The starting design was an 81-residue minibinder against a phage tail protein from Pseudomonadota, whose sequence here may represent a single domain. None of these binders was made or assayed, so every structure and every effect on binding is a prediction.

Target: MKVEKRTIDALADSLAFHAYHFPGTTCTVAIAVMPDGFVAGTGKSACIDPAQFNSDTGYDIAVENARTDAVNRLWEMEGYRLKQAAKQNTL

Starting design: SVSRQEVIEVIQKAIKEFENDPNARALLEGLLSMVEDDEYVSEDELEQAMIKAASSEKLFRRMAEIADLIHEYQEQKKAAQ

Co-folded model of the target and the binder:
């Protein structure tokens, strides 16, 4: 029993993203959310030199980091789910 | 404009909304204490609050509203000096 990539890809494709940019900073924080409201991942952009700041880039970085975090967590959670399902079948 | 009392009231309402979530309550009560004492809430503290609020979509979005109010209040206070 192992986690299939297409299962994770389908879950990841269902993600919605919310981000918050802290006014007067280069920092943006994002969450990746399943359709039921479960937060699967979080991410942030680095707080860097304001002269190099681009708000679109900060948003994209935070969202991509949240997506990457969510994908990693989804792999772990689905793996745990399969282990629990296997235990129930052997009892 | 945003008054300190308005910020306090929004945080208190959030504490009641999340009363069954001990982690959300602790987070919100920490912010409330700082605002009640008129302590400056740094951008680093607001960032940590948002990261801790990331446990739920509702809390994250409510915390974003609170962070905006705190920022607005603190900017008005600086402008008045």
């Amino acid at each position: 029993m192992k986690v299939e990539k297409r299962t994770i890809d389908a879950l990841a494709d269902s993600l919605a993203f919310h981000a918050y940019h802290f006014p007067g900073t280069t920092c943006t924080v994002a969450i990746a959310v399943m359709p039921d409201g479960f937060v699967a991942g979080t991410g942030k952009s680095a707080c860097i030199d304001p002269a190099q700041f681009n708000s679109d880039t900060g948003y994209d970085i935070a969202v991509e980091n949240a997506r990457t975090d969510a994908v990693n967590r989804l792999w772990e959670m689905e793996g745990y789910r399969l282990k629990q399902a296997a235990k129930q079948n052997t009892l | 404009s945003v008054s300190r009392q308005e910020v306090i009231e929004v945080i208190q309402k959030a504490i009641k909304e999340f009363e069954n979530d001990p982690n959300a309550r602790a987070l919100l009560e920490g912010l409330l204490s700082m605002v009640e004492d008129d302590e400056y809430v740094s951008e680093d503290e607001l960032e940590q609050a948002m990261i801790k609020a990331a446990s739920s979509e509702k809390l994250f979005r409510r915390m974003a509203e609170i962070a905006d109010l705190i920022h607005e209040y603190q900017e008005q206070k600086k402008a008045a000096q």

The binder laid its third and fourth helices across the target's strands and neighbouring loops. From helix 3, Glu43 touched target Thr25, Leu46, Glu47 and Met50 gathered around target Phe22, and Ala54 met target Thr42. From helix 4, Glu57 and Phe60 lay against the strands near target His18, Ala64, Ala67 and Asp68 surrounded target Tyr20, and His71 reached target Pro23.

## Mutant 1: positions 57 and 68

Note on p.Glu57Gln/p.Asp68Val: predicted affinity fell sharply. Binder Glu57 had hydrogen-bonded to target His18, and binder Asp68 to target Tyr20, but the mutant could not be placed on the target with confidence. Valine has no polar group to replace the aspartate's, a plausible cost, though the two mutations could not be judged separately.

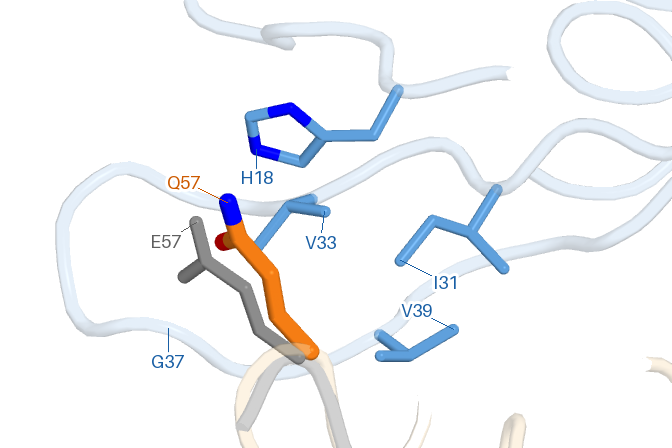
p.Glu57Gln laid onto the earlier design's pose, with the old side chain gray, the new one orange, and target residues including His18 and Val33 blue. Throughout, dashed lines are the polar contacts of just the one model drawn; some don't hold up in repeat predictions, and the text doesn't count them.

## Mutant 2: position 46

For p.Leu46Val, the predicted binding call was essentially unchanged. The binder's shorter valine rested on target Phe22 as leucine had, and binder Glu47 picked up a contact with target Cys27. Either hydrophobic side chain seemed adequate here, and Leu46 was retained.

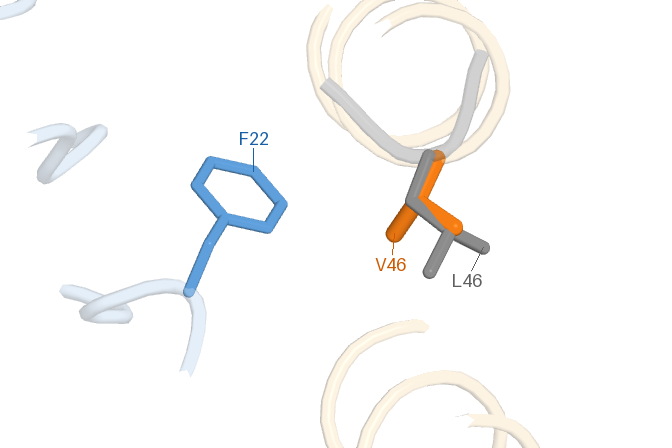
p.Leu46Val beside target Phe22.

## Mutant 3: positions 50 and 60

With p.Met50Tyr/p.Phe60Tyr set against the working design, the predicted advantage went to the working design by a wide margin. Binder Met50 had lain against target Tyr20 and Phe22, and binder Phe60 against target His18, Val29 and Ile31. No reliable binding pose emerged. Added bulk and hydroxyl groups may have suited these largely nonpolar contacts poorly.

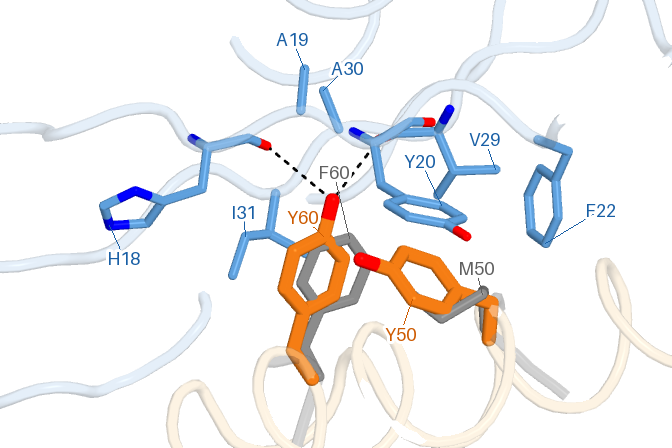
p.Met50Tyr/p.Phe60Tyr among target His18, Tyr20, Phe22, Val29 and Ile31.

## Mutant 4: positions 46 and 54

On this prediction, p.Leu46Glu/p.Ala54Ile would make binding weaker. Binder Leu46 had touched target Phe22 and binder Ala54 target Thr42, while the mutant's placement was uncertain. A charge beside the aromatic ring or crowding by isoleucine could each have been responsible.

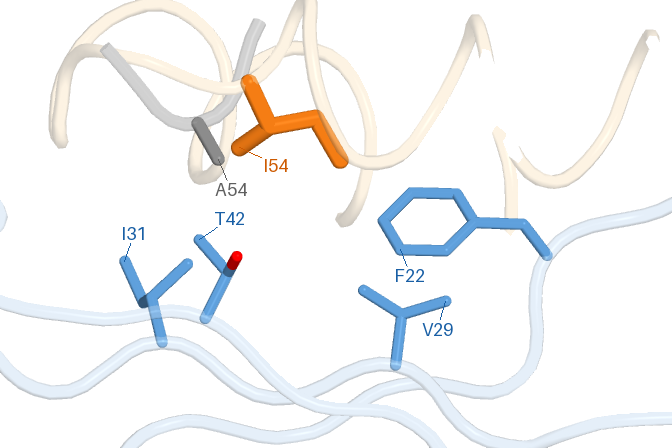
p.Ala54Ile near target Phe22, Val29, Ile31 and Thr42.

## Mutant 5: position 57

Note on p.Glu57Val: predicted affinity improved. Binder Val57 gave up the glutamate's hydrogen bond to target His18 but still packed against His18 and Val33, and binder Phe60 gained contacts with target Ala19 and Tyr20. A compact, uncharged neighbour may have let the phenyl ring settle more fully onto the strands. This mutant became the working design.

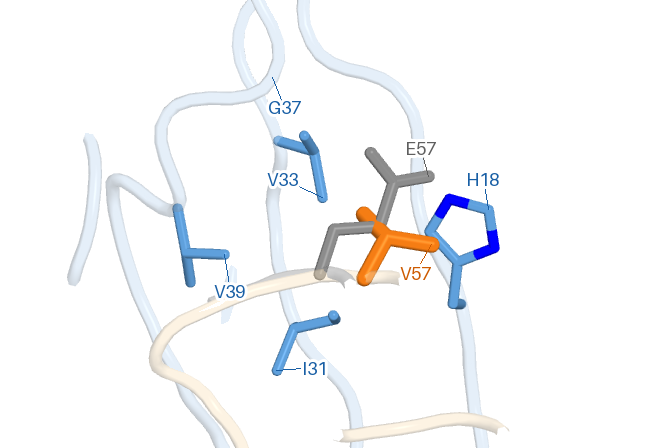
p.Glu57Val near target His18, Ile31 and Val33.

## Mutant 6: position 60

For p.Phe60Gln, the call was much weaker predicted binding. Binder Phe60 had spanned target His18, Ala19, Tyr20, Val29 and Ile31, and with glutamine there was no trustworthy pose. A flexible polar amide was probably a poor substitute for a broad hydrophobic ring.

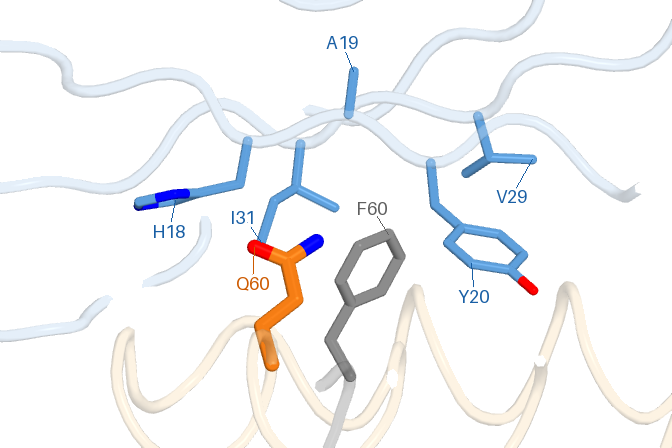
p.Phe60Gln with target His18, Ala19, Tyr20, Val29 and Ile31.

## Mutant 7: positions 47 and 64

Between p.Glu47Val/p.Ala64Val and the working design, predicted binding favored the working design. Binder Val47 still touched target Phe22 but lacked the glutamate's salt bridge to target Lys44. Binder Val64 met target Tyr20, as alanine had. The missing charge pair was the visible loss, although extra bulk at 64 may also have mattered.

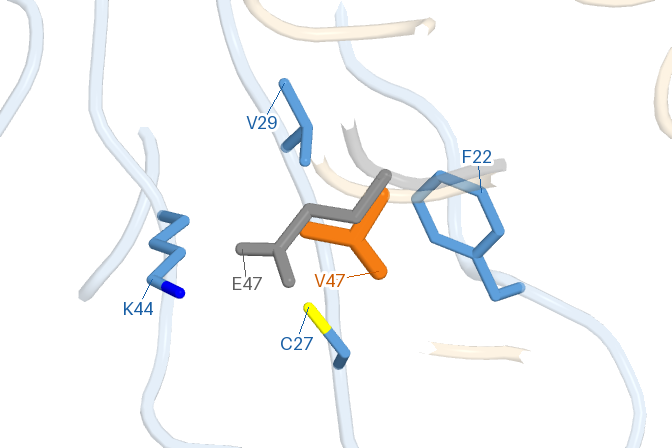
p.Glu47Val near target Phe22, Cys27, Val29 and Lys44.

## Mutant 8: position 76

On this prediction, p.Gln76Glu would make binding no different to speak of. Neither side chain, late in the binder's helix 4, kept any steady contact with the target, so the new charge had no evident partner. The working design stayed as it was.

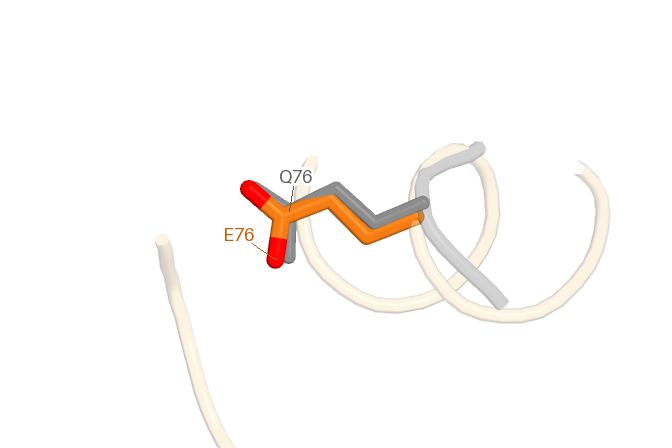
p.Gln76Glu, with no target residue close enough to be drawn.

## Mutant 9: position 64

Note on p.Ala64Arg: predicted affinity dropped steeply. Binder Ala64 had sat directly against target Tyr20, and the mutant had no convincing docked arrangement. Where a methyl group had been enough to reach the ring, a long charged side chain probably could not fit.

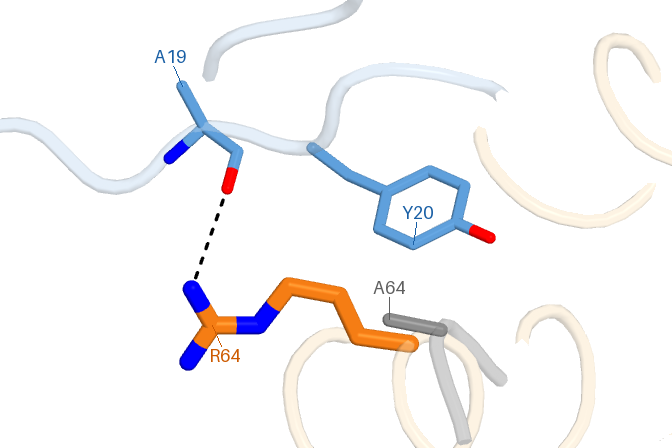
p.Ala64Arg beside target Ala19 and Tyr20.

## Mutant 10: position 50

For p.Met50Tyr, binding was called weaker in the prediction. The binder's tyrosine kept the methionine's contacts with target Tyr20 and Phe22 and also reached Val29, so the contacts alone did not explain the decline. Flexible methionine may simply have fitted between the target's rings better than a rigid ring did.

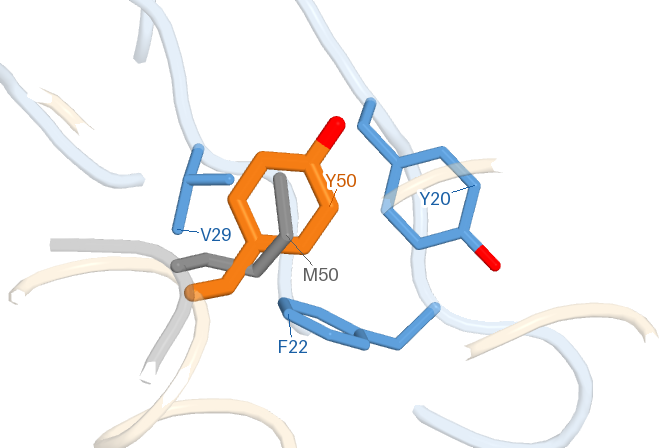
p.Met50Tyr among target Tyr20, Phe22 and Val29.

## Mutant 11: positions 47 and 68

Comparing p.Glu47Asn/p.Asp68Ser with the working design gave the predicted advantage to the working design. Binder Asn47 only grazed target Phe22, Cys27 and Val29, and the salt bridge to target Lys44 was gone. Binder Ser68 still hydrogen-bonded to target Tyr20 but lost the aspartate's packing and backbone hydrogen bond there.

Elsewhere on the binder, Ala67 shifted from target Tyr20 to Phe22, Met50 reached target Val29, and His71 left target Pro23. The shorter side chains appeared to let the helices slip, though neither could be singled out.

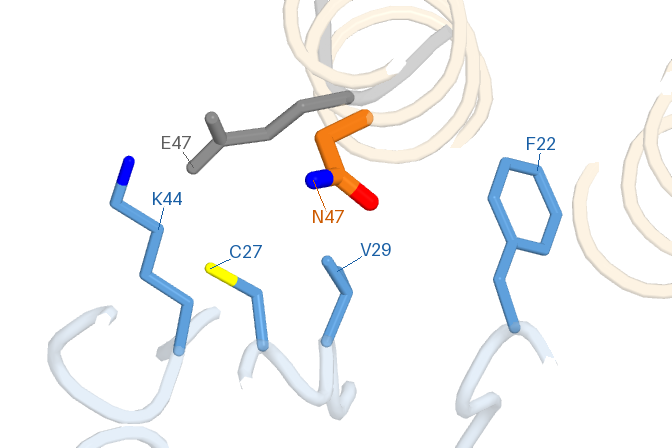
p.Glu47Asn near target Phe22, Cys27, Val29 and Lys44.

## Mutant 12: position 60

On this prediction, p.Phe60Leu would make binding far weaker. The seat that binder Phe60 had held across target His18, Ala19, Tyr20, Val29 and Ile31 gave way to an uncertain pose. Since leucine is also nonpolar, the site seemed to need the ring's size and flat shape as well as hydrophobicity.

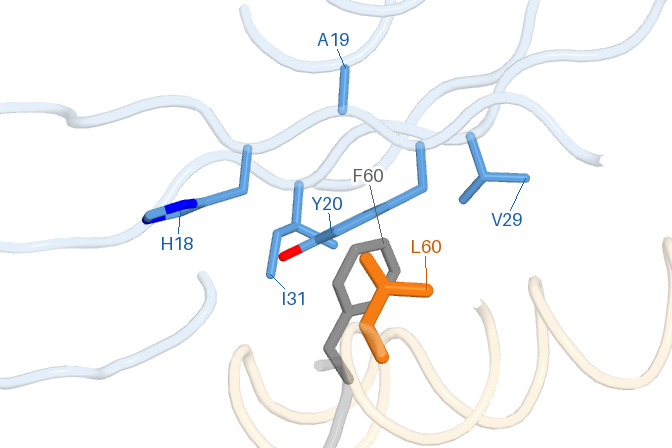
p.Phe60Leu with target His18, Ala19, Tyr20, Val29 and Ile31.

## Mutant 13: position 57

Note on p.Val57His: predicted affinity weakened. The binder's histidine stayed on target His18 but touched Ile31 in place of Val33, and binder Phe60 lost its contact with target Tyr20. Like the original glutamate, this larger, more polar residue may have kept Phe60 from seating fully.

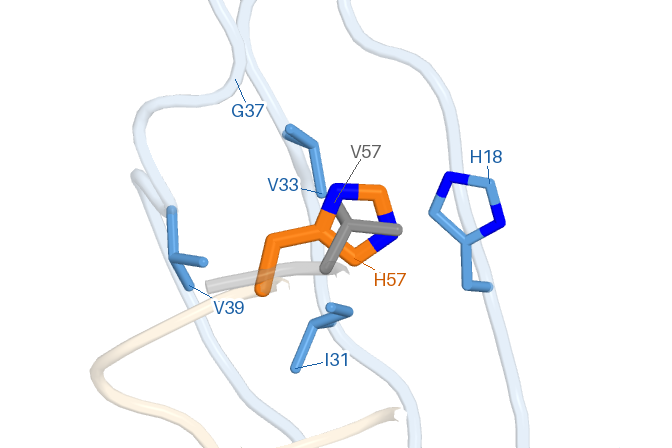
p.Val57His near target His18, Ile31 and Val33.

## Mutant 14: positions 43 and 76

For p.Glu43Leu/p.Gln76Glu, the predicted binding call was an improvement. Binder Glu43 had touched only target Thr25, whereas leucine also lay against target Phe22. Binder Glu76 again made no lasting contact, and it had changed little on its own, so the gain probably came from an uncharged residue at 43 covering the aromatic ring. Both mutations entered the working design.

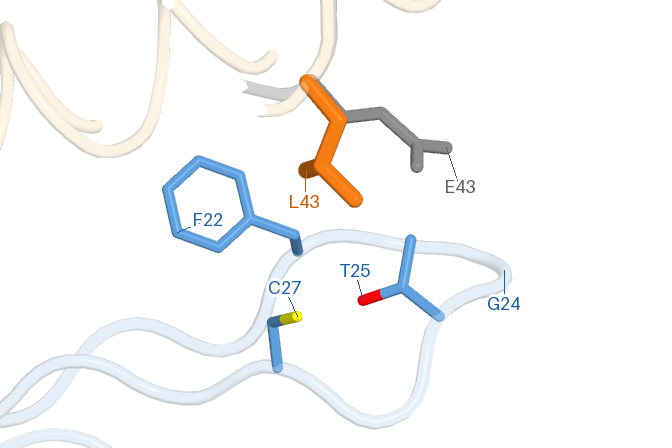
p.Glu43Leu near target Phe22, Thr25 and Cys27.

## Mutant 15: positions 43 and 61

With p.Leu43Gln/p.Arg61Gln set against the working design, the predicted advantage went to the mutant. Binder Gln43 kept the contacts with target Phe22 and Thr25, suggesting that this position did not require a hydrophobic residue. Binder Arg61 had merely brushed target His18, but Gln61 hydrogen-bonded to it, and binder Asp68 regained a backbone hydrogen bond to target Tyr20.

The neutral amide looked a good partner for histidine, although its share of the gain was not isolated. Both mutations were carried forward.

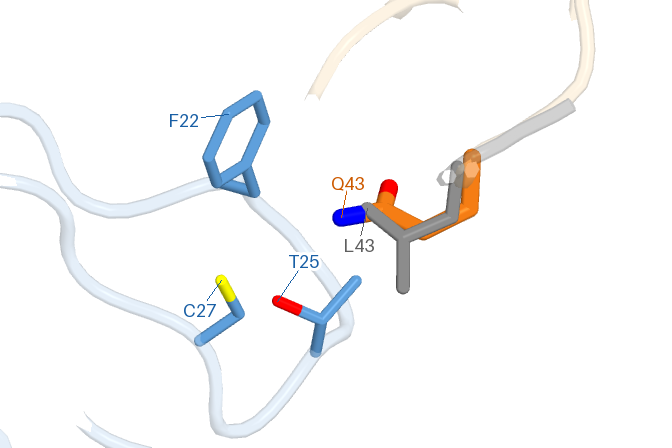
p.Leu43Gln near target Phe22, Thr25 and Cys27.

## Mutant 16: positions 47 and 60

On this prediction, p.Glu47Ala/p.Phe60Trp would make binding much weaker. Binder Ala47 kept target Phe22 but lost Cys27 and the salt bridge to Lys44. Binder Trp60 lay on target Val29, Ala30 and Ile31, away from His18, Ala19 and Tyr20.

Binder Met50 and Ile51 gained contact with target Val29, while the Gln61 hydrogen bond to target His18 and the Asp68 backbone hydrogen bond to target Tyr20 disappeared. An oversized ring may have displaced helix 4, but its effect could not be separated from that of the lost charge.

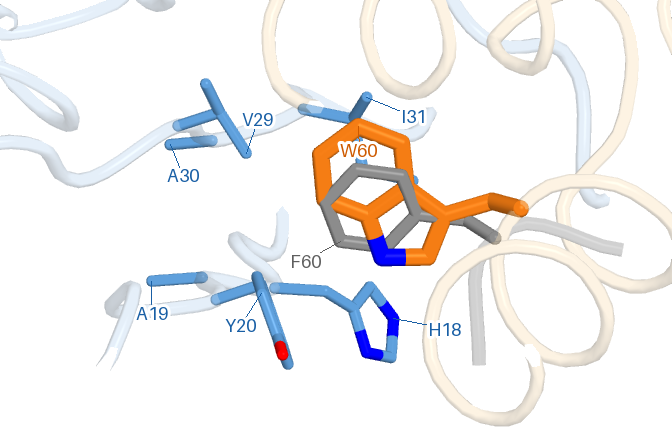
p.Phe60Trp with target His18, Tyr20, Val29, Ala30 and Ile31.

## Mutant 17: position 60

Note on p.Phe60Tyr: predicted affinity declined. Binder Tyr60 held on to target His18, Val29 and Ile31 and hydrogen-bonded to the backbone of Val29, which binder Met50 now touched too. However, the ring lost target Ala19 and Tyr20. Satisfying the hydroxyl may have drawn it out of position, at a cost the new bond did not repay.

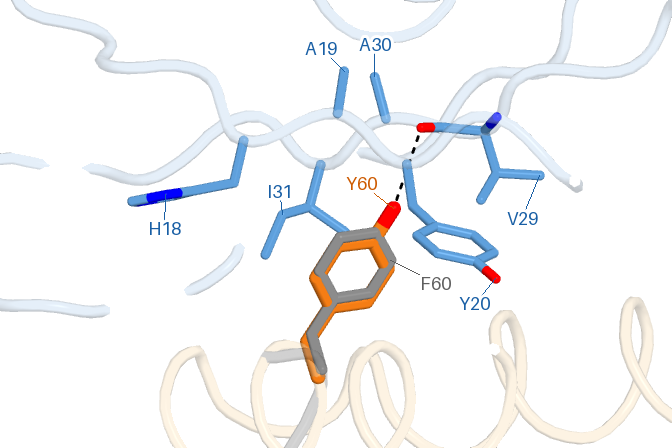
p.Phe60Tyr with target His18, Ala19, Tyr20, Val29 and Ile31.

## The final design

The best design overall was mutant 15, which carried p.Glu43Gln/p.Glu57Val/p.Arg61Gln/p.Gln76Glu relative to the start. It was predicted to bind far better than the starting design, with a confidently modelled interface.

Final design: SVSRQEVIEVIQKAIKEFENDPNARALLEGLLSMVEDDEYVSQDELEQAMIKAASSVKLFQRMAEIADLIHEYQEEKKAAQ

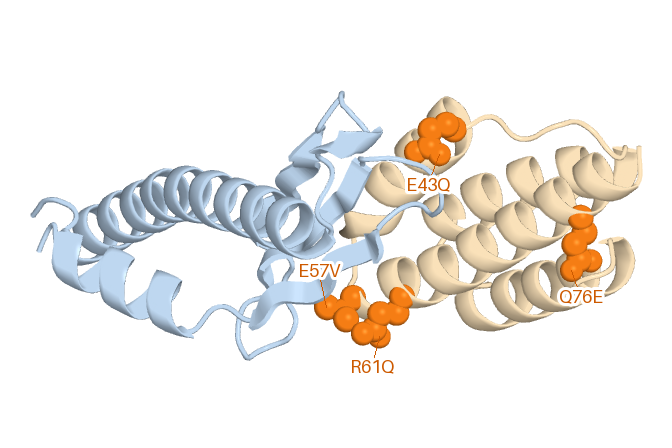
The whole final complex, with the target pale blue, the binder pale orange, and the side chains that differ from the start as orange spheres.

## What the target wanted

The predictions favored a binder that covered the target's His18, Tyr20 and Phe22 and the adjoining Val29 and Ile31. On binder helix 4, position 60 called for phenylalanine: glutamine and leucine were far worse, and even tyrosine fell short. Compact valine at 57 outdid glutamate and histidine, and the best design paired it with Gln61 hydrogen-bonding to target His18. Against target Tyr20, the predictions favored small Ala64 and hydrogen-bonding Asp68, with binder Ala67 alongside and His71 on target Pro23.

On binder helix 3, they favored uncharged leucine or glutamine at 43, leucine or valine at 46, and methionine at 50, all against target Phe22. Glu47 supplied the salt bridge to target Lys44. Every mutant that replaced Glu47 or Asp68 was predicted to bind less well, though each also carried another mutation.

The changes to avoid were a different shape at binder position 60, added bulk at 50 or 64, and probably the loss of either of those acidic residues. Extra contacts or hydrogen bonds did not ensure better predicted binding, particularly when Phe60's seat on the target's strands was disturbed.